# Editing a minibinder against an ASCH domain protein

The starting design is a 72-residue minibinder that lays two helices and their connecting loop against its target, an ASCH domain-containing protein from *Photobacterium damselae*.

Target sequence: MIPLYNYIVAIKGHSSEQRIASTDIEKYVVNDDGILVERLTKTVKFEDGVVVQLEEEFEQVHYQEEGICPECWISYEVLFSPESINISPNKKHFINRCQESFWLKINKAQSA

Starting binder: PTKEELALYLEIKREFFIVKGLIERLLNRHKKGEGRSPGLTQKQAIELIAYLLREWIKEFENYESNWFKKHQ

Backbone model:
């Protein structure tokens, strides 16, 4: 069993045993009732055959009271894994970058 | 624990409470109907954020439990 964390770390550009073979990026901005929302979809294929999709969605303009961690819907999902590879969990969500950064930090601290 | 190990633990704990407060404010914003969520109703967004907050708290609690076991 391989933690999804290992693939997320690689996607974030940190040191990981999981090596990326290719990355496909789609980005667009939509006007949703006068609010500009940016959506990023990154589909990452790894050398071991695993495919992980990162999706990010956020408003381009935020209220000041959101402070240093504006709302940003972030998801990682395993779209495909070979039969010999078990990844857990298959899906991980965050609602701002601070939640994501904290999760990465505690997972890194536990591996030390 | 070493001074460095204790300092890291205290830093992580401080960050936990800061981020927890920020997520709780985001949850309240959605309860007021002031949030945006990708393809979800207001109710679905509230439920998902609340679930993610609970799961994130459990992850920190597990980290904390393991830290204390290591340094008994």
């Amino acid at each position: 069993m391989i933690p999804l964390y290992n693939y997320i770390v690689a996607i974030k550009g940190h040191s990981s045993e999981q090596r990326i073979a290719s990355t496909d990026i789609e980005k667009y901005v939509v006007n949703d009732d006068g609010i500009l929302v940016e959506r990023l979809t990154k589909t990452v294929k790894f050398e071991d055959g695993v495919v992980v999709q990162l999706e990010e969605e956020f408003e381009q303009v935020h209220y000041q009271e959101e402070g240093i961690c504006p709302e940003c819907w972030i998801s990682y999902e395993v779209l495909f894994s070979p039969e010999s590879i078990n990844i857990s969990p298959n899906k991980k969500h965050f609602i701002n970058r601070c939640q994501e950064s904290f999760w990465l930090k505690i997972n890194k601290a536990q591996s030390a | 624990p070493t001074k460095e190990e204790l300092a890291l633990y205290l830093e992580i704990k401080r960050e936990f409470f800061i981020v927890k407060g920020l997520i709780e404010r985001l949850l309240n914003r959605h309860k007021k109907g002031e949030g945006r969520s990708p393809g979800l109703t207001q109710k679905q967004a509230i439920e998902l954020i609340a679930y993610l907050l609970r799961e994130w708290i459990k992850e920190f609690e597990n980290y904390e439990s393991n830290w204390f076991k290591k340094h008994q």

Binder I12, F16, W56 and F60 gather around target F102, while binder E11 and E15 form salt bridges with target K105. Both helices reach target I95, and the loop joins helix 2 around target W73.

All structures and effects on binding here are computed, and none was measured. Each step is compared with the reference, the best design so far, which is initially the starting binder.

## Step 1: L26→M + A45→M

What does a methionine in each helix do?

Prediction: The pair is tolerated, leaving the reference unchanged. Binder M26 keeps leucine's contacts with target E71 and I95, and binder M45 rests against target W73, which alanine only grazes. Binder S37 and L40 lose that tryptophan, however, so gains and losses may cancel.

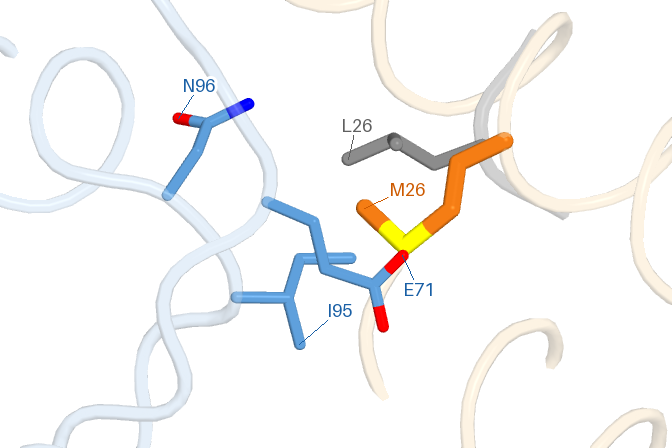
L26→M beside target E71, I95 and N96, with the old side chain gray, the new one orange and target residues blue. Only one of the repeated predictions is pictured each time, with dashes for its possible hydrogen bonds; a bond that most other predictions lack is treated as absent in the text.

## Step 2: F16→V + I49→Y

What if helix 1 loses a ring and helix 2 gains one?

Prediction: The modelled interface deteriorates, and neither edit is kept. Binder V16 still meets target F102, with a smaller side chain. Binder Y49 retains target I95 and hydrogen-bonds to target E71, but loses target W73. Poorer hydrophobic packing at either site could be responsible.

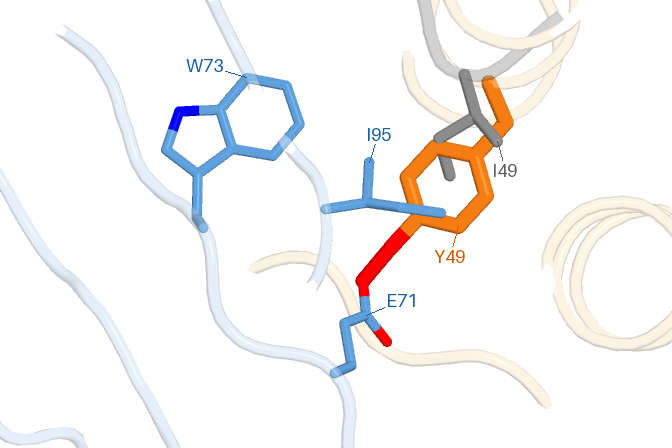
I49→Y with target E71, W73 and I95.

## Step 3: E15→F + N66→T

How do phenylalanine in helix 1 and threonine late in helix 2 fare?

Prediction: They are expected to be severely damaging and are dropped. In the reference, binder E15 touches target F102 and pairs with target K105, while binder N66 skims target Q110. The variant cannot be placed reliably, so its contacts are unknown.

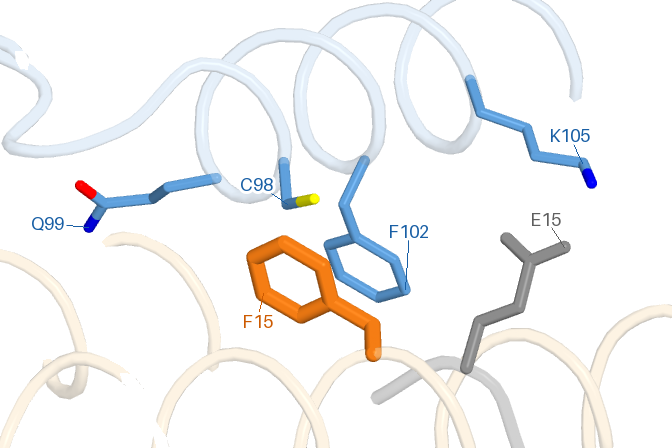
E15→F overlaid on the reference pose, near target C98, Q99, F102 and K105.

## Step 4: E15→V

What happens when this glutamate alone becomes valine?

Prediction: Modelled binding is greatly impaired, so the reference stands. Again no dependable pose emerges. Valine cannot form a salt bridge with target K105, suggesting that the acidic group helps position helix 1.

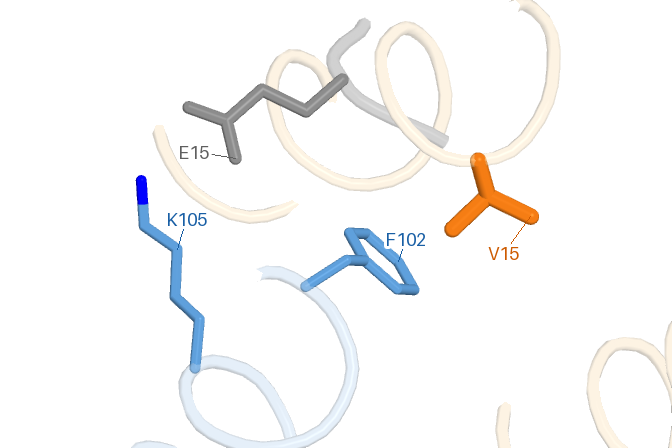
E15→V overlaid on the reference pose, near target F102 and K105.

## Step 5: N66→Y

Does tyrosine near the end of helix 2 matter?

Prediction: The computed effect is neutral, and the edit is not adopted. Binder Y66 lies against target Q110 and hydrogen-bonds to its backbone, where asparagine hardly reaches. Extra contact at this edge seems to add little.

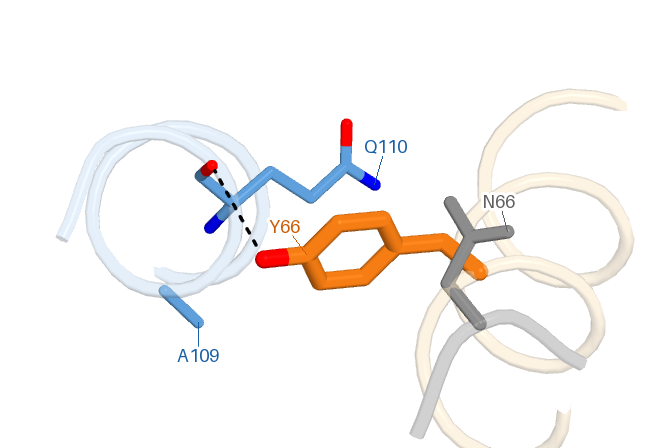
N66→Y beside target A109 and Q110.

## Step 6: S37→T + Y63→N

What follows from threonine in the loop and asparagine in helix 2?

Prediction: The modelled effect is negative, and both are set aside. Binder T37 loses serine's contact with target W73. Binder N63 keeps target Q110, adding a hydrogen bond there and contact with target I106. The bridge from binder E11 to target K105 also disappears, so the losses may outweigh the gains.

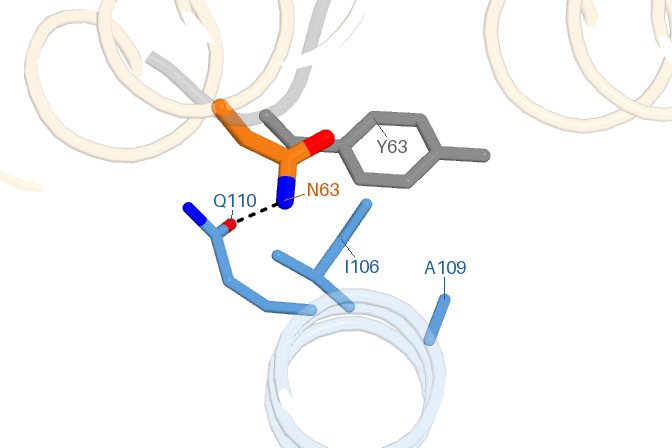
Y63→N with target I106, A109 and Q110.

## Step 7: L48→F

How does an aromatic ring compare with leucine here in helix 2?

Prediction: The modelled interface improves greatly, making this the reference. Leucine touches target W73, whereas phenylalanine reaches both target W73 and H93. Its broad, flat ring probably fits these two aromatic side chains better.

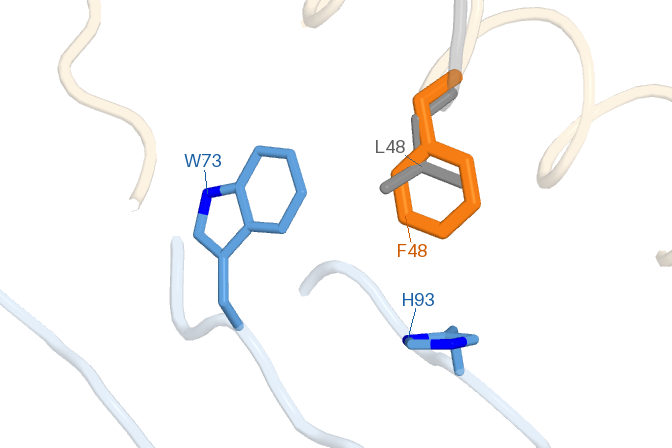
L48→F with target W73 and H93.

## Step 8: L26→I + S37→K

What about isoleucine in helix 1 with lysine in the loop?

Prediction: The pair is expected to be advantageous and is carried forward. Binder I26 keeps leucine's neighbours, target E71, I95 and N96. Binder K37 preserves contact with target W73 and adds a salt bridge to target E57. That charge pairing is a plausible cause, though neither edit is tested alone.

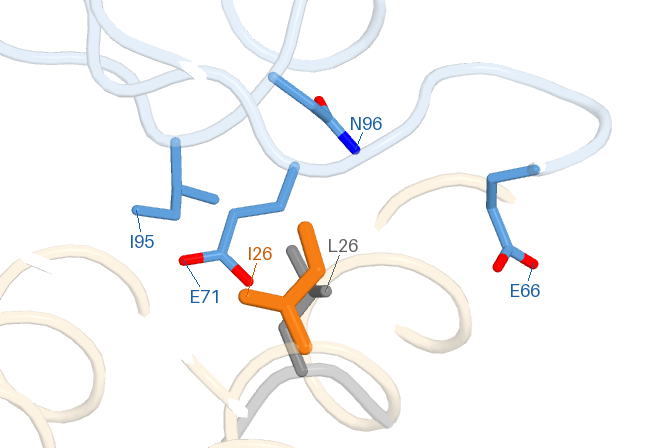
L26→I among target E66, E71, I95 and N96.

## Step 9: P38→M + W56→G

Suppose the loop proline becomes methionine and a helix 2 tryptophan becomes glycine: what results?

Prediction: Computed binding improves, and both edits enter the reference. Binder M38 keeps target D32 and V37 and trades target V30 for E57, gaining a backbone hydrogen bond. Binder G56 gives up tryptophan's contacts with target Q99 and F102, while binder R36 gains a salt bridge to target E59. A better-seated loop may compensate for the lost ring, but the edits' contributions cannot be separated.

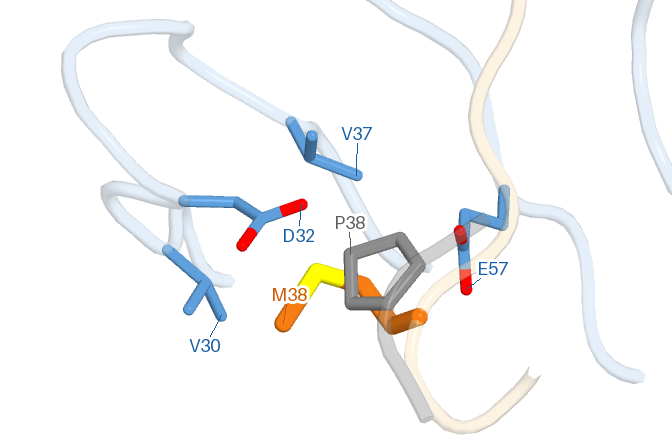
P38→M with target V30, D32, V37 and E57.

## Step 10: E15→R

What does reversing this helix 1 charge do?

Prediction: The computed effect is strongly negative, so glutamate stays. The variant has no trustworthy placement. Arginine would replace the attraction to target K105 with repulsion, and its failure, alongside valine's, points to a need for negative charge.

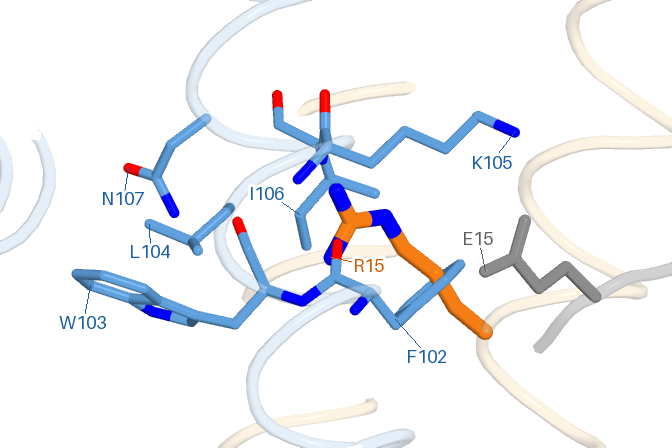
E15→R overlaid on the reference pose, beside target residues F102 to N107.

## Step 11: K37→W + Y63→E

How do a loop tryptophan and a helix 2 glutamate perform?

Prediction: Together they impair modelled binding and are not retained. Binder W37 adds contacts with target F58 and E71 but forfeits the salt bridge to target E57. Binder E63 touches target I106 and hydrogen-bonds to target Q110, against which tyrosine rests. Binder E11 also loses target K105, so lost charge pairs may explain the decline.

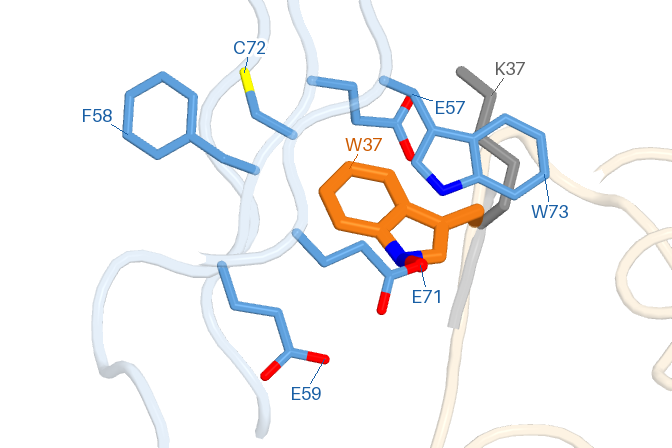
K37→W with target E57, F58, E71 and W73.

## Step 12: L22→P

What does proline do within helix 1?

Prediction: It is tolerated, without displacing the reference. Binder residue 22 exchanges target I68 and C98 for C69, while binder R25 gains hydrogen bonds to the backbone of target I68 and C69. Proline usually strains a helix, and these bonds may offset that cost.

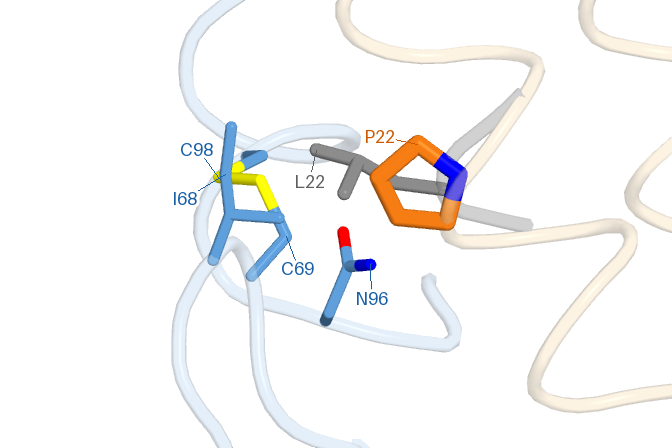
L22→P near target I68, C69, N96 and C98.

## Step 13: V19→F + K37→I

What comes of making helix 1 and the loop more hydrophobic?

Prediction: The modelled interface worsens, and the reference holds. Binder F19 adds target F102 to valine's partners, target C98 and Q99, but binder E15 loses contact with that ring. Binder I37 keeps target W73 while losing target E57. Crowding or the missing salt bridge could be the cause.

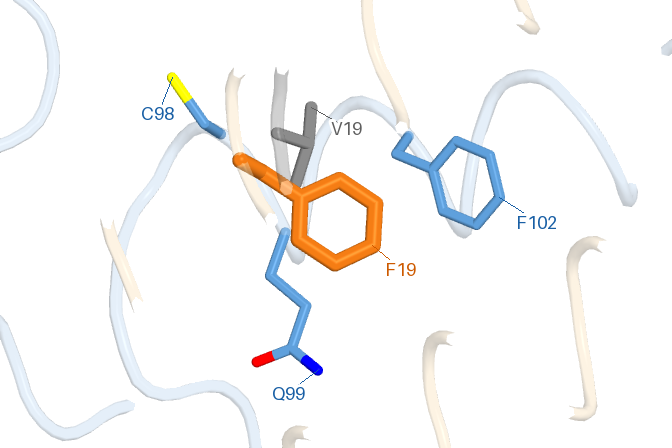
V19→F with target C98, Q99 and F102.

## Step 14: E15→D + R29→K

Do two charge-preserving edits in helix 1 change anything?

Prediction: Expected binding is about the same, and neither is adopted. Binder D15 retains target F102 and the bridge to target K105, supporting the idea that charge matters more than length here. Binder K29 keeps target H62 and E71, though not arginine's bridge to target E59.

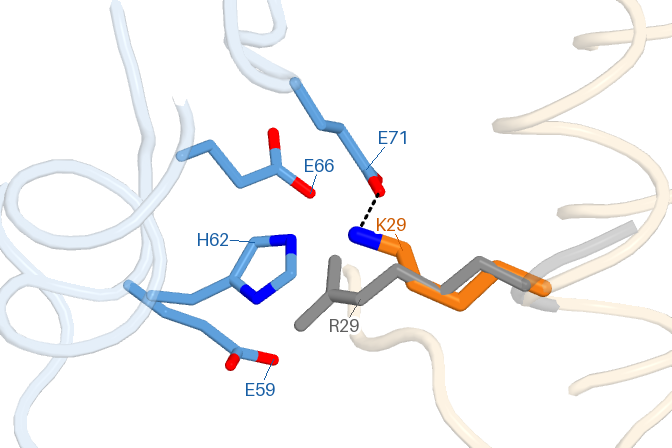
R29→K with target E59, H62, E66 and E71.

## Step 15: R29→K + I49→N

What if that lysine comes with asparagine in helix 2?

Prediction: The modelled interface deteriorates sharply, and the pair is discarded. Binder K29 now scarcely reaches target E71, and binder N49 keeps target I95 but loses target W73. Since lysine is tolerated in step 14, suspicion falls on placing polar asparagine against a hydrophobic patch, although the edits may interact.

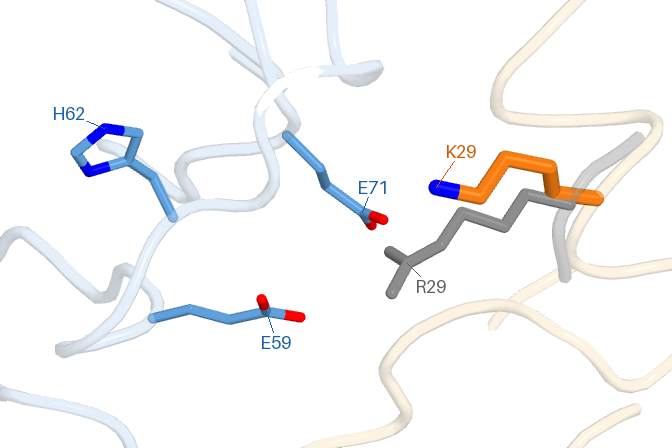
R29→K with target E59, H62 and E71.

## Step 16: N62→Y

How does a larger side chain fare at this helix 2 position?

Prediction: Computed binding is essentially unchanged, as is the reference. Asparagine and tyrosine both merely brush target Q110, suggesting a peripheral position.

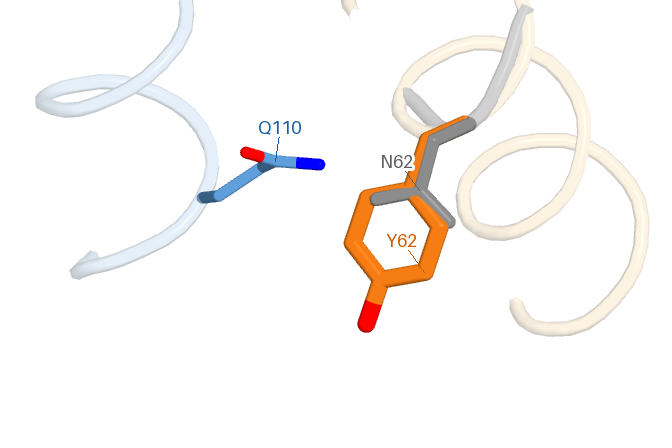
N62→Y near target Q110.

## Step 17: I26→K + L52→Y

What happens when each helix gains a polar group?

Prediction: The combination is expected to be damaging and is not kept. Binder K26 gains a salt bridge to target E71 and hydrogen bonds to the backbone of target C72 and I95. However, binder Y52 loses leucine's contact with target F94, and binder R29 loses target E59 and H62. The new bonds may not repay these losses.

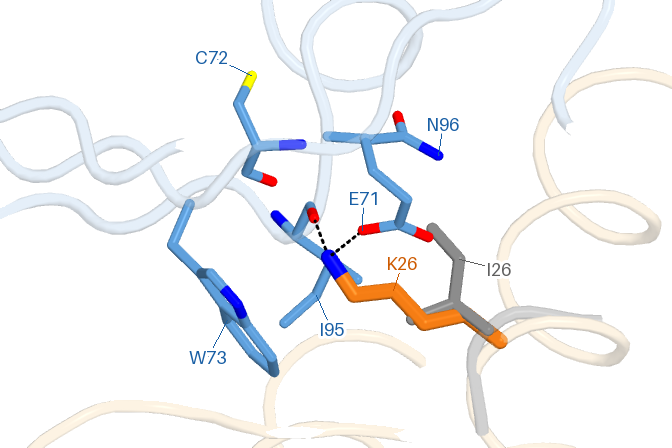
I26→K among target E71, C72, W73, I95 and N96.

## The overall best: L26→I + S37→K + P38→M + L48→F + W56→G

The reference from step 9 ranks highest and is predicted to bind far better than the start, with a confidently modelled interface.

Final binder: PTKEELALYLEIKREFFIVKGLIERILNRHKKGEGRKMGLTQKQAIEFIAYLLREGIKEFENYESNWFKKHQ

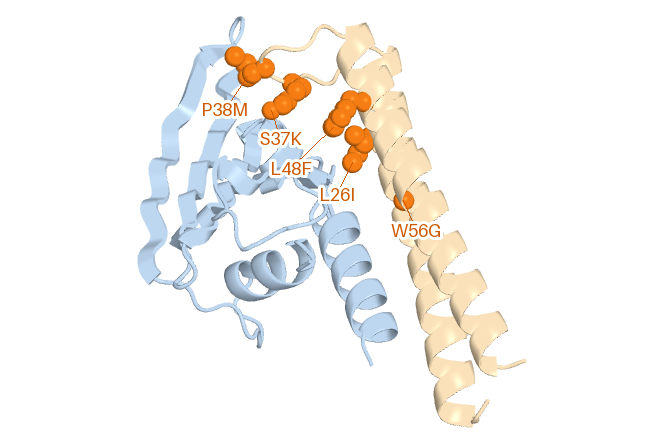
The final complex, with the target pale blue, the binder pale orange and side chains that differ from the start as orange spheres.

## What this target wants

The predictions favor hydrophobic packing around target W73, H93 and I95, supplied by aromatic binder F48 and aliphatic I26, I49 and L52. Binder I12, F16 and F60 cover target F102, and the binder's tryptophan at 56 appears dispensable, at least alongside methionine at 38.

They also favor matched charges: an acid at binder position 15 facing target K105, and basic side chains at binder 29, 36 and 37 facing target D32, E57, E59 and E71. Enlarging binder 62 or 66 brings no predicted gain.

Above all, the predictions argue against removing the negative charge at binder 15. On the weaker evidence of paired edits, they also discourage polar groups at binder 49 and replacing the lysine at binder 37 with a hydrophobic side chain.